A helical minibinder for a Davidia involucrata cyclin-dependent kinase

The surface covered by the binder was a largely hydrophobic, helical face of a cyclin-dependent kinase from Davidia involucrata, bordered by loops and positively charged side chains. The binder, an 83-residue miniprotein, lay against it with its third and fourth helices. All structures and outcomes here were predicted from computer models of the complex, and none was measured.

Target sequence: MERYRIDGILGDGGFAVVYQATDSITNKTVALKKISLEPDNEIPRNIMREALLLSDLQHENIVRLERVFVYEECIYLVLEYMAMDIRVHMVWKEDKYPGIIKKLLKQMLAGISYCHSQGVLHRDLKPENLLISTRTETLKIADFGFARAFVTPDMTLSPEVVTLGYRAKKHGHGHGHGTRIRHDTDTPTRDFSKK

Starting binder: SEDIEEFVDAVLEILEDFAEKYGFDPPEIAEEMKEALESGNAEGFVKVFEKLLDKGDDEEFVEDFFEVIFRFLNLFFKYLEKQ

This is the structural model for those sequences.
Amino acid sequence: MERYRIDGILGDGGFAVVYQATDSITNKTVALKKISLEPDNEIPRNIMREALLLSDLQHENIVRLERVFVYEECIYLVLEYMAMDIRVHMVWKEDKYPGIIKKLLKQMLAGISYCHSQGVLHRDLKPENLLISTRTETLKIADFGFARAFVTPDMTLSPEVVTLGYRAKKHGHGHGHGTRIRHDTDTPTRDFSKK
Amino acid sequence: SEDIEEFVDAVLEILEDFAEKYGFDPPEIAEEMKEALESGNAEGFVKVFEKLLDKGDDEEFVEDFFEVIFRFLNLFFKYLEKQ
């Protein structure tokens, strides 16, 4: 969490908050989707599904999932940042560029076609989920929180997603000011008692 | 099947006002959508919407198309979930 500086709020849906943030390592703006863990510290199934689906979707018209992490009993999805949605973009283009809006809508159709070809239904497609990069005039489909696979793909989970599930279940005490159990807990050095 | 015919009927209903305003043939478009669904061809589905989008060239057409496409996509996703 210290890696990301919160710059503002992009949205608040009651179960999730999306922040605009700056990645201190890359100096790039990202979107942080924050979700509280369920009452028993379990990862919400829709969030796990969103992360798995997005990790397998790679297309120029689909928002990219950069990272997933857990911090203070919340799950964060680090997502590609986009400056505005298509409805806001249409208002800002008052001099009427129908050719450019058609280009963006064709990109939406390409993204939808790609998702369908991968066995994924977005299920919540609306203007607020069609994000625009003003620099490149590129459209990307966002917010896969309601997405479903309509073919059961054989997917390999990323190590980060598996680690997320472990951390969400909470362990016994293992943190002084550092919250992590050393991943090299199996090191022989702790048994270096000599004799 | 009966699900496909229900989909076609709903598509015709969504397109009725749009087709009347812009002078295209809703049964023809609905038939193309049906063929794309029966073949499982996602690219064919996209091509039908690209044809519709190419029929107009002013801001009002693009805005009307924008509203129609979201109603259609919601219907399409519901249809695919039943399969």

Below, residues numbered above 83 belong to the target, and all others to the binder. Each round mutated the current lead, the best design up to that point, and was compared with it.

Round 1, E43R/D54T/V62F/F66Y, scored below the starting design. D54T removed the charge that had paired with K106, V62F added bulk beside I101, and F66Y added a hydroxyl to a ring resting on I86, R87, L105 and P127. The variant had no reliable placement, so its new contacts were unknown.

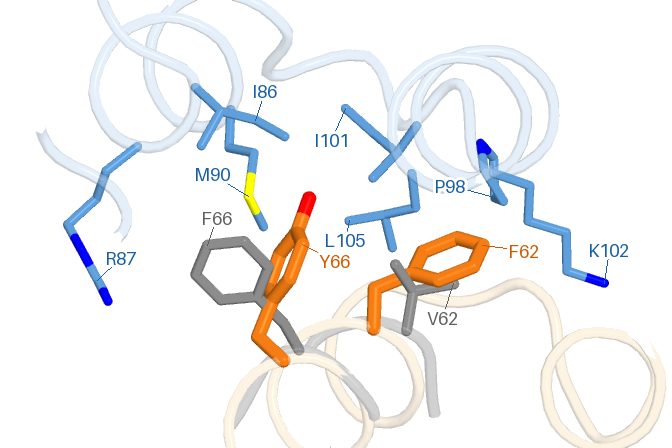
F66Y and V62F on the earlier pose near target I86, I101 and L105, with old side chains gray, new ones orange and target residues blue. Each close-up shows one of several predicted models, with close polar atoms joined by dashes; a bond that most other predictions lack is treated as absent in the text.

In round 2, D54E/E59D/V62I/F66Y ranked lower. The acid swaps kept their charges but changed their reach toward K106 and K96, which can disturb a salt bridge. F66Y was shared with the previous variant, although with the binding mode again uncertain it could not be singled out.

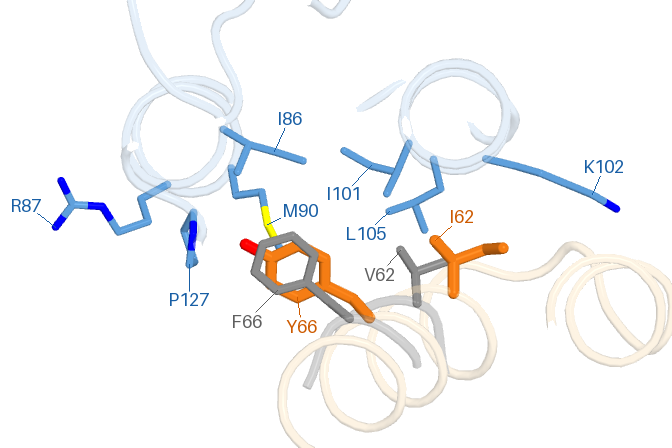
F66Y and V62I near target I86, I101, L105 and P127.

Round 3, E35K/E50L/K78R/L80Y, scored about level with the current lead and was not kept. Positions 35 and 78 made no lasting target contact before or after. L50 settled against K106 and L109, while Y80 kept the leucine's contact with L121 and reached F150. The added packing brought no net gain.

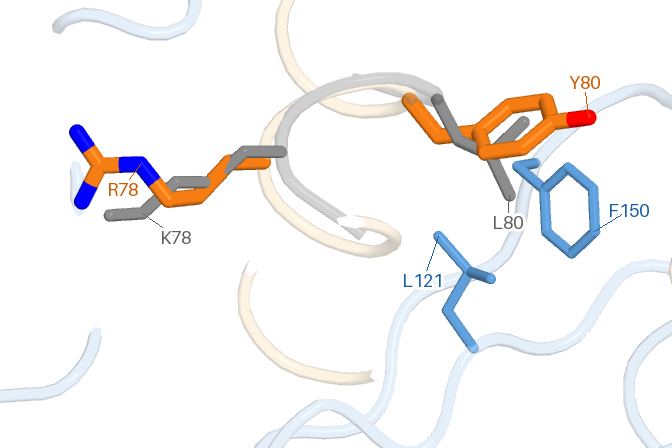
L80Y and K78R with target L121 and F150, the old binder overlaid on the new pose.

D57E/F65S/F70Y/E81P, in round 4, was a poorer predicted binder. Serine gave up the ring that had touched L105, and F70Y brought a polar group toward M108, L125 and L130. Proline removed the acid paired with R123 and may have distorted the end of helix 4. No dependable pose emerged to separate these possibilities.

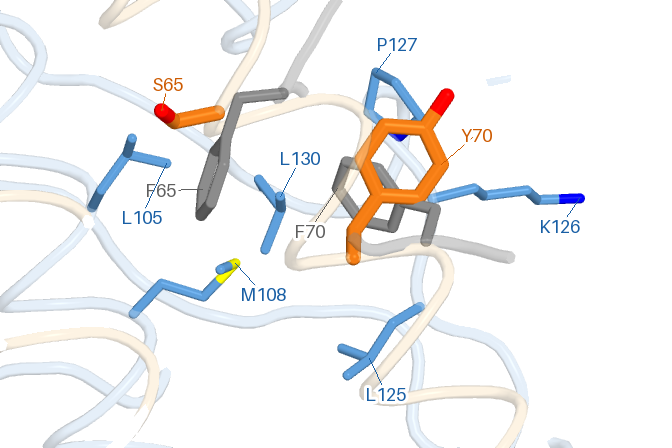
F70Y and F65S near target L105, M108, L125 and L130.

Round 5 tried F49W/V62I/F77L, which was inferior by the score. F49W enlarged the side chain against L109, and V62I the one against I101, while F77L shrank the ring spanning L121, R123 and L125. All stayed hydrophobic, suggesting that shape mattered too, though the model could not place this variant with confidence.

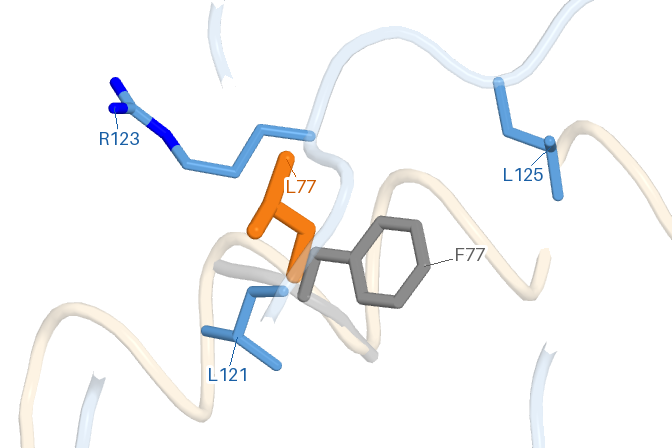
F77L on the earlier pose, beside target L121, R123 and L125.

E63F/I69M ranked lower in round 6. E63 had only grazed M90, and I69 had rested on M108. An exposed phenylalanine or a more flexible methionine might have been costly, but the pose was too uncertain to tell.

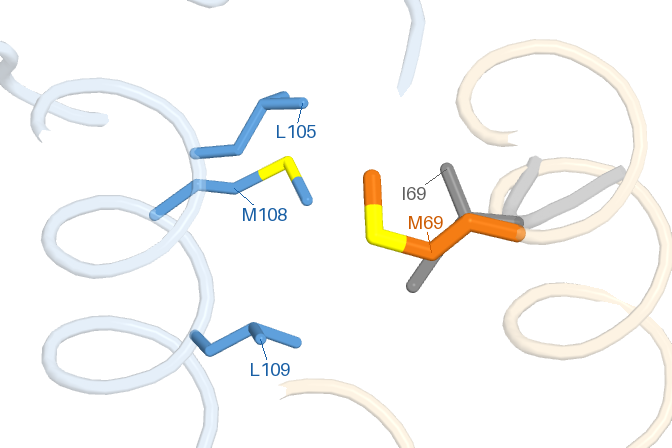
I69M on the earlier pose, beside target L105, M108 and L109.

Round 7, A42L/F70I/F76Y, scored above the starting design and became the current lead. L42 kept alanine's contact with H116 using a larger side chain, and Y76 formed a hydrogen bond to that histidine, which phenylalanine had only brushed. I70 withdrew from most of the old ring's packing between M108 and L130. Meanwhile F66 reached L130, N74 hydrogen-bonded to the L125 backbone, and F49 left L109. The smaller residue at 70 may have let helix 4 seat differently, but the credit belonged to the set.

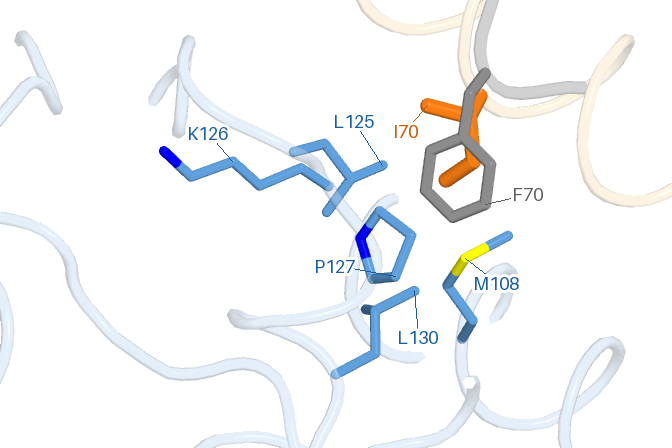
F70I among target M108, L125, K126, P127 and L130.

In round 8, S39G/L53E/Y76F/L80F was a far poorer predicted binder, with no trustworthy pose. L53 had packed on K102, L105 and K106, so glutamate would have brought a charge against L105, perhaps at a cost the nearby lysines could not repay. Y76F also removed the hydroxyl that bonded to H116.

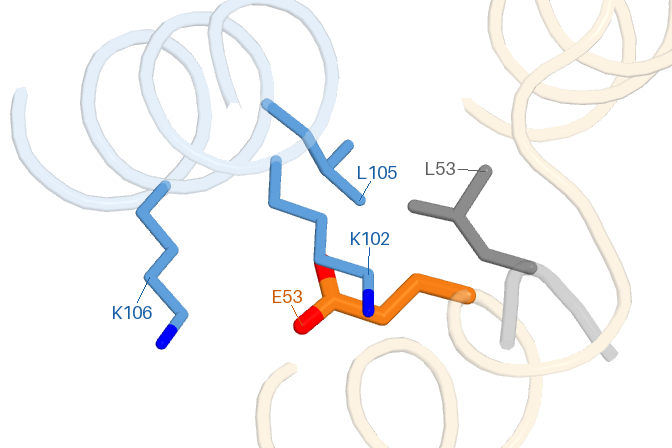
L53E beside target K102, L105 and K106.

D54E/F66H/E67L/Y76F ranked far lower in round 9. Histidine put a polar ring where F66 had touched I86, M90, L105, P127 and L130. E67L removed the acid paired with R87, and the Y76 hydroxyl was again missing. These were plausible costs, but the new arrangement remained unresolved.

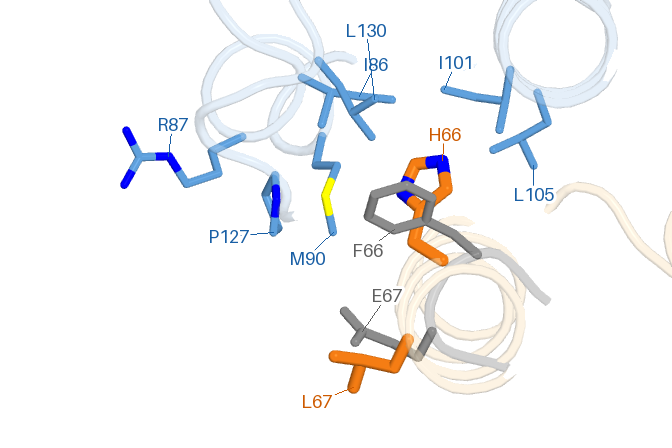
F66H and E67L near target I86, R87, M90 and L105.

Round 10, P26V/G56N/V62L/E67D, was superior by the score, and all four mutations were carried forward. L62 lay against I101 and K102, as valine had, while F66 and I70 gained packing on M108 and F49 returned to L109. Yet D67 lost the R87 salt bridge, N56 lost glycine's backbone hydrogen bond to K102, and L53 loosened from K102 and K106. The contacts did not clearly explain the gain. Leucine suits a helix better than valine, and replacing proline at 26, away from the target, may have steadied helix 2.

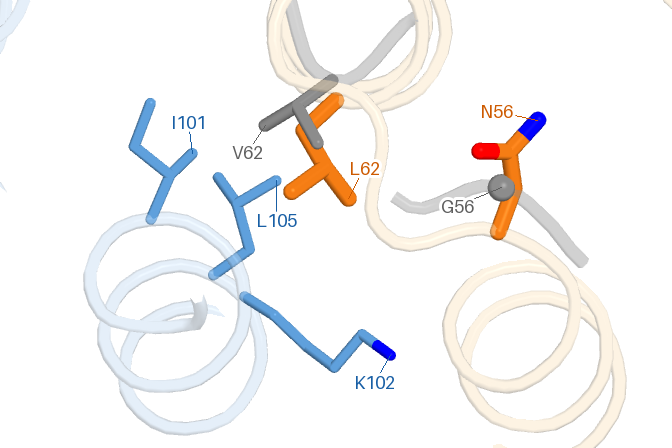
V62L and G56N beside target I101, K102 and L105.

F49E/I70F/Y76F scored below the current lead in round 11. The restored F70 regained K126, P127 and L130, but F66 lost M108 and L130, hinting that the two rings competed for space. F76 still lay against H116, and E49 put a charge against hydrophobic L109, a likely penalty.

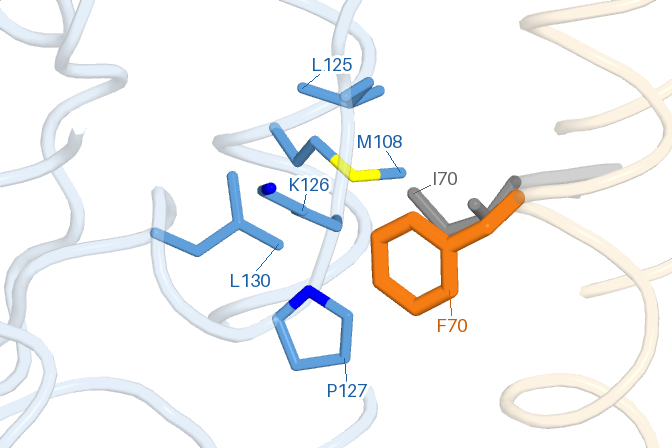
I70F among target M108, L125, K126, P127 and L130.

In round 12, F49L/L53F/L62M/F77L was far inferior by the score. F53 reached K102, K106 and L109 but lacked leucine's L105 contact and backbone hydrogen bond to K102. M62 kept the same partners, whereas L49 only skimmed L109. L77 retained just a light touch on L121 and L125, where phenylalanine had also covered I112 and R123. Weaker packing at both ends of the interface may have added up.

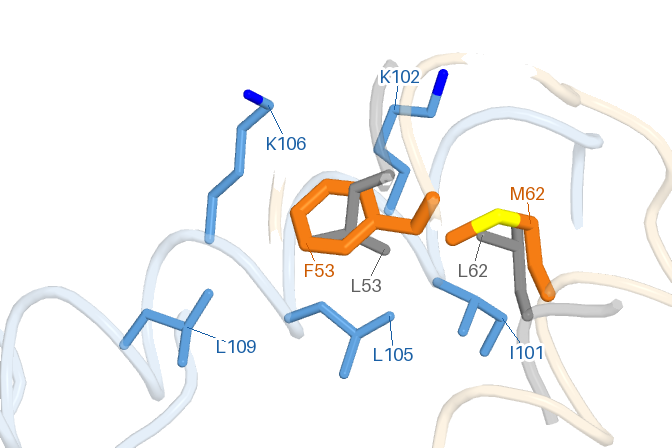
L53F and L62M near target I101, K102, L105, K106 and L109.

Round 13, L53H/L62Y/F66M/I69Y, ranked much lower and gave no credible placement. Three aliphatic side chains facing L105, I101 and M108 became rings with polar groups, and a flexible methionine replaced F66. Crowding and buried polarity were both possible causes.

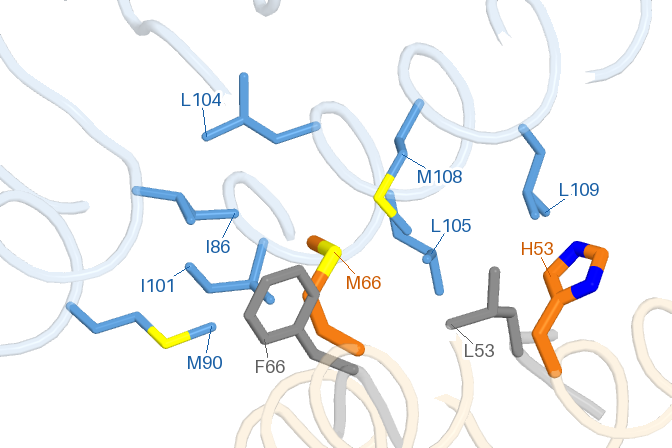
F66M and L53H near target I86, M90, L105 and L109.

L53V/E63Q/F66Y/N74K was a poorer predicted binder in round 14, and its pose shifted. Q63 gained a hydrogen bond to the M90 backbone, but K74 lost asparagine's bond to the L125 backbone. V53 exchanged L105 for K102 and K106, and Y66 lost P127. I70 also left L125 and F77 left R123, so a looser hold on that loop may have outweighed the new bond.

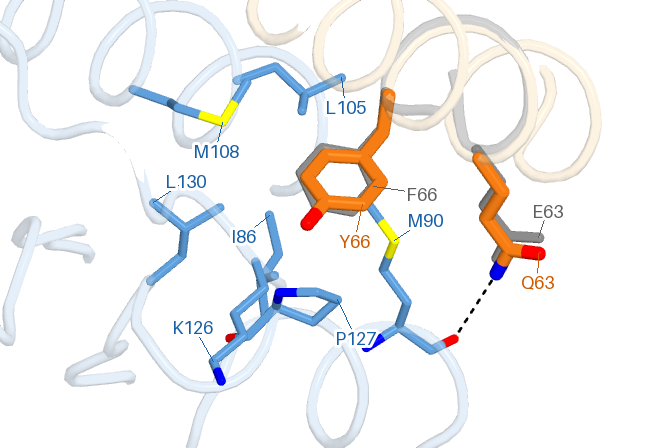
F66Y and E63Q near target I86, M90, L105 and M108.

In round 15, L62I/I69T/Y76M scored below the current lead. I62 kept I101 and K102, and M76 packed on H116, which tyrosine had only grazed in this lead. Threonine, smaller and more polar than isoleucine, made only glancing contact with M108 and L109, and L42 lost I112. Thinner hydrophobic cover was a reasonable explanation.

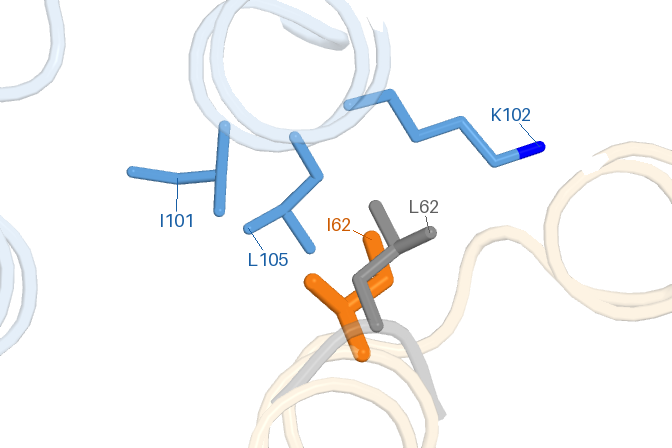
L62I beside target I101, K102 and L105.

Round 16, F66L/L80Y, ranked higher and became the current lead. L66 kept I86, M90 and L105 while releasing M108, P127 and L130. Y80 kept F150 and traded L121 for H116. L53 regained K102 and K106, and N56 made the backbone hydrogen bond to K102, although F49 lost L109 and I70 lost M108. A smaller residue at 66 may have let helix 3 settle against the lysines. L80Y had appeared in the level result of round 3, but with different companions, so neither mutation was isolated.

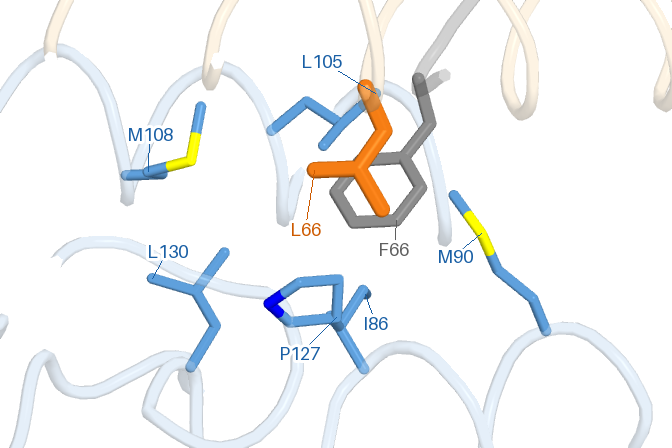
F66L among target I86, M90, L105, M108, P127 and L130.

N41K/L66I was inferior by the score in round 17. K41 lost asparagine's faint contact with H116, I66 touched the same residues as leucine, and E63 gained M90. These contacts explained little, though isoleucine's branching near the backbone may have suited the helix less well.

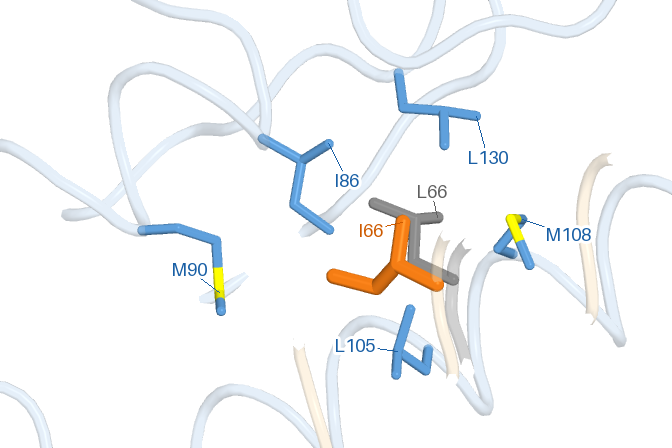
L66I among target I86, M90, L105, M108 and L130.

The best design overall came from round 16 and carried P26V/A42L/G56N/V62L/F66L/E67D/F70I/F76Y/L80Y. It ranked far above the start, and its interface was modelled with confidence.

Final binder: SEDIEEFVDAVLEILEDFAEKYGFDVPEIAEEMKEALESGNLEGFVKVFEKLLDKNDDEEFLEDFLDVIIRFLNLYFKYYEKQ

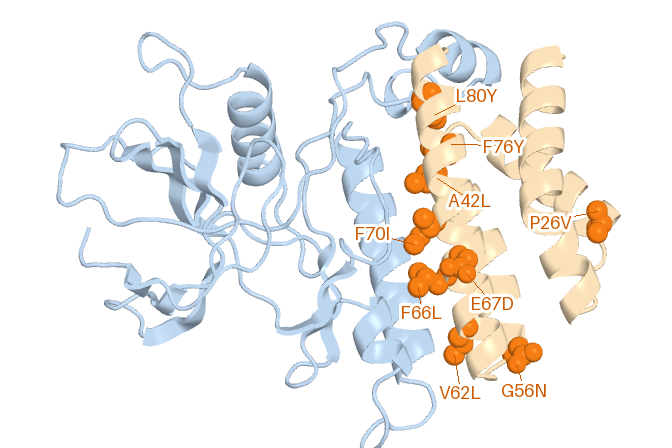
The whole final complex, with the target pale blue, the binder pale orange and side chains that differ from the start as orange spheres.

For this target, the predictions favored a hydrophobic core of medium-sized aliphatic side chains. Binder L53, L62 and L66 covered the patch around target I86, M90, I101 and L105. V46, I69, L42 and L73 continued across M108, L109 and I112, with I70 against K126 and P127. Aromatic rings were favored toward the end of helix 4, with F77 along the L121 to L125 loop, Y76 on H116, and Y80 against H116 and F150.

The favored polar contacts lay around that core. Acids at binder 54, 57 and 81 paired with target K106, K102 and R123. The backbones of 53 and 56 hydrogen-bonded to K102, N74 to the L125 backbone, and Y76 to H116.

The predictions argued against charged or polar side chains at 49, 53, 66 and 69, rings at 53 and 62, shrinking F77, and replacing Y76. Because mutations always came in groups, these preferences remained inferences. Wider contact was not always favored either, since the best design had given up broadly packed phenylalanines at both 66 and 70.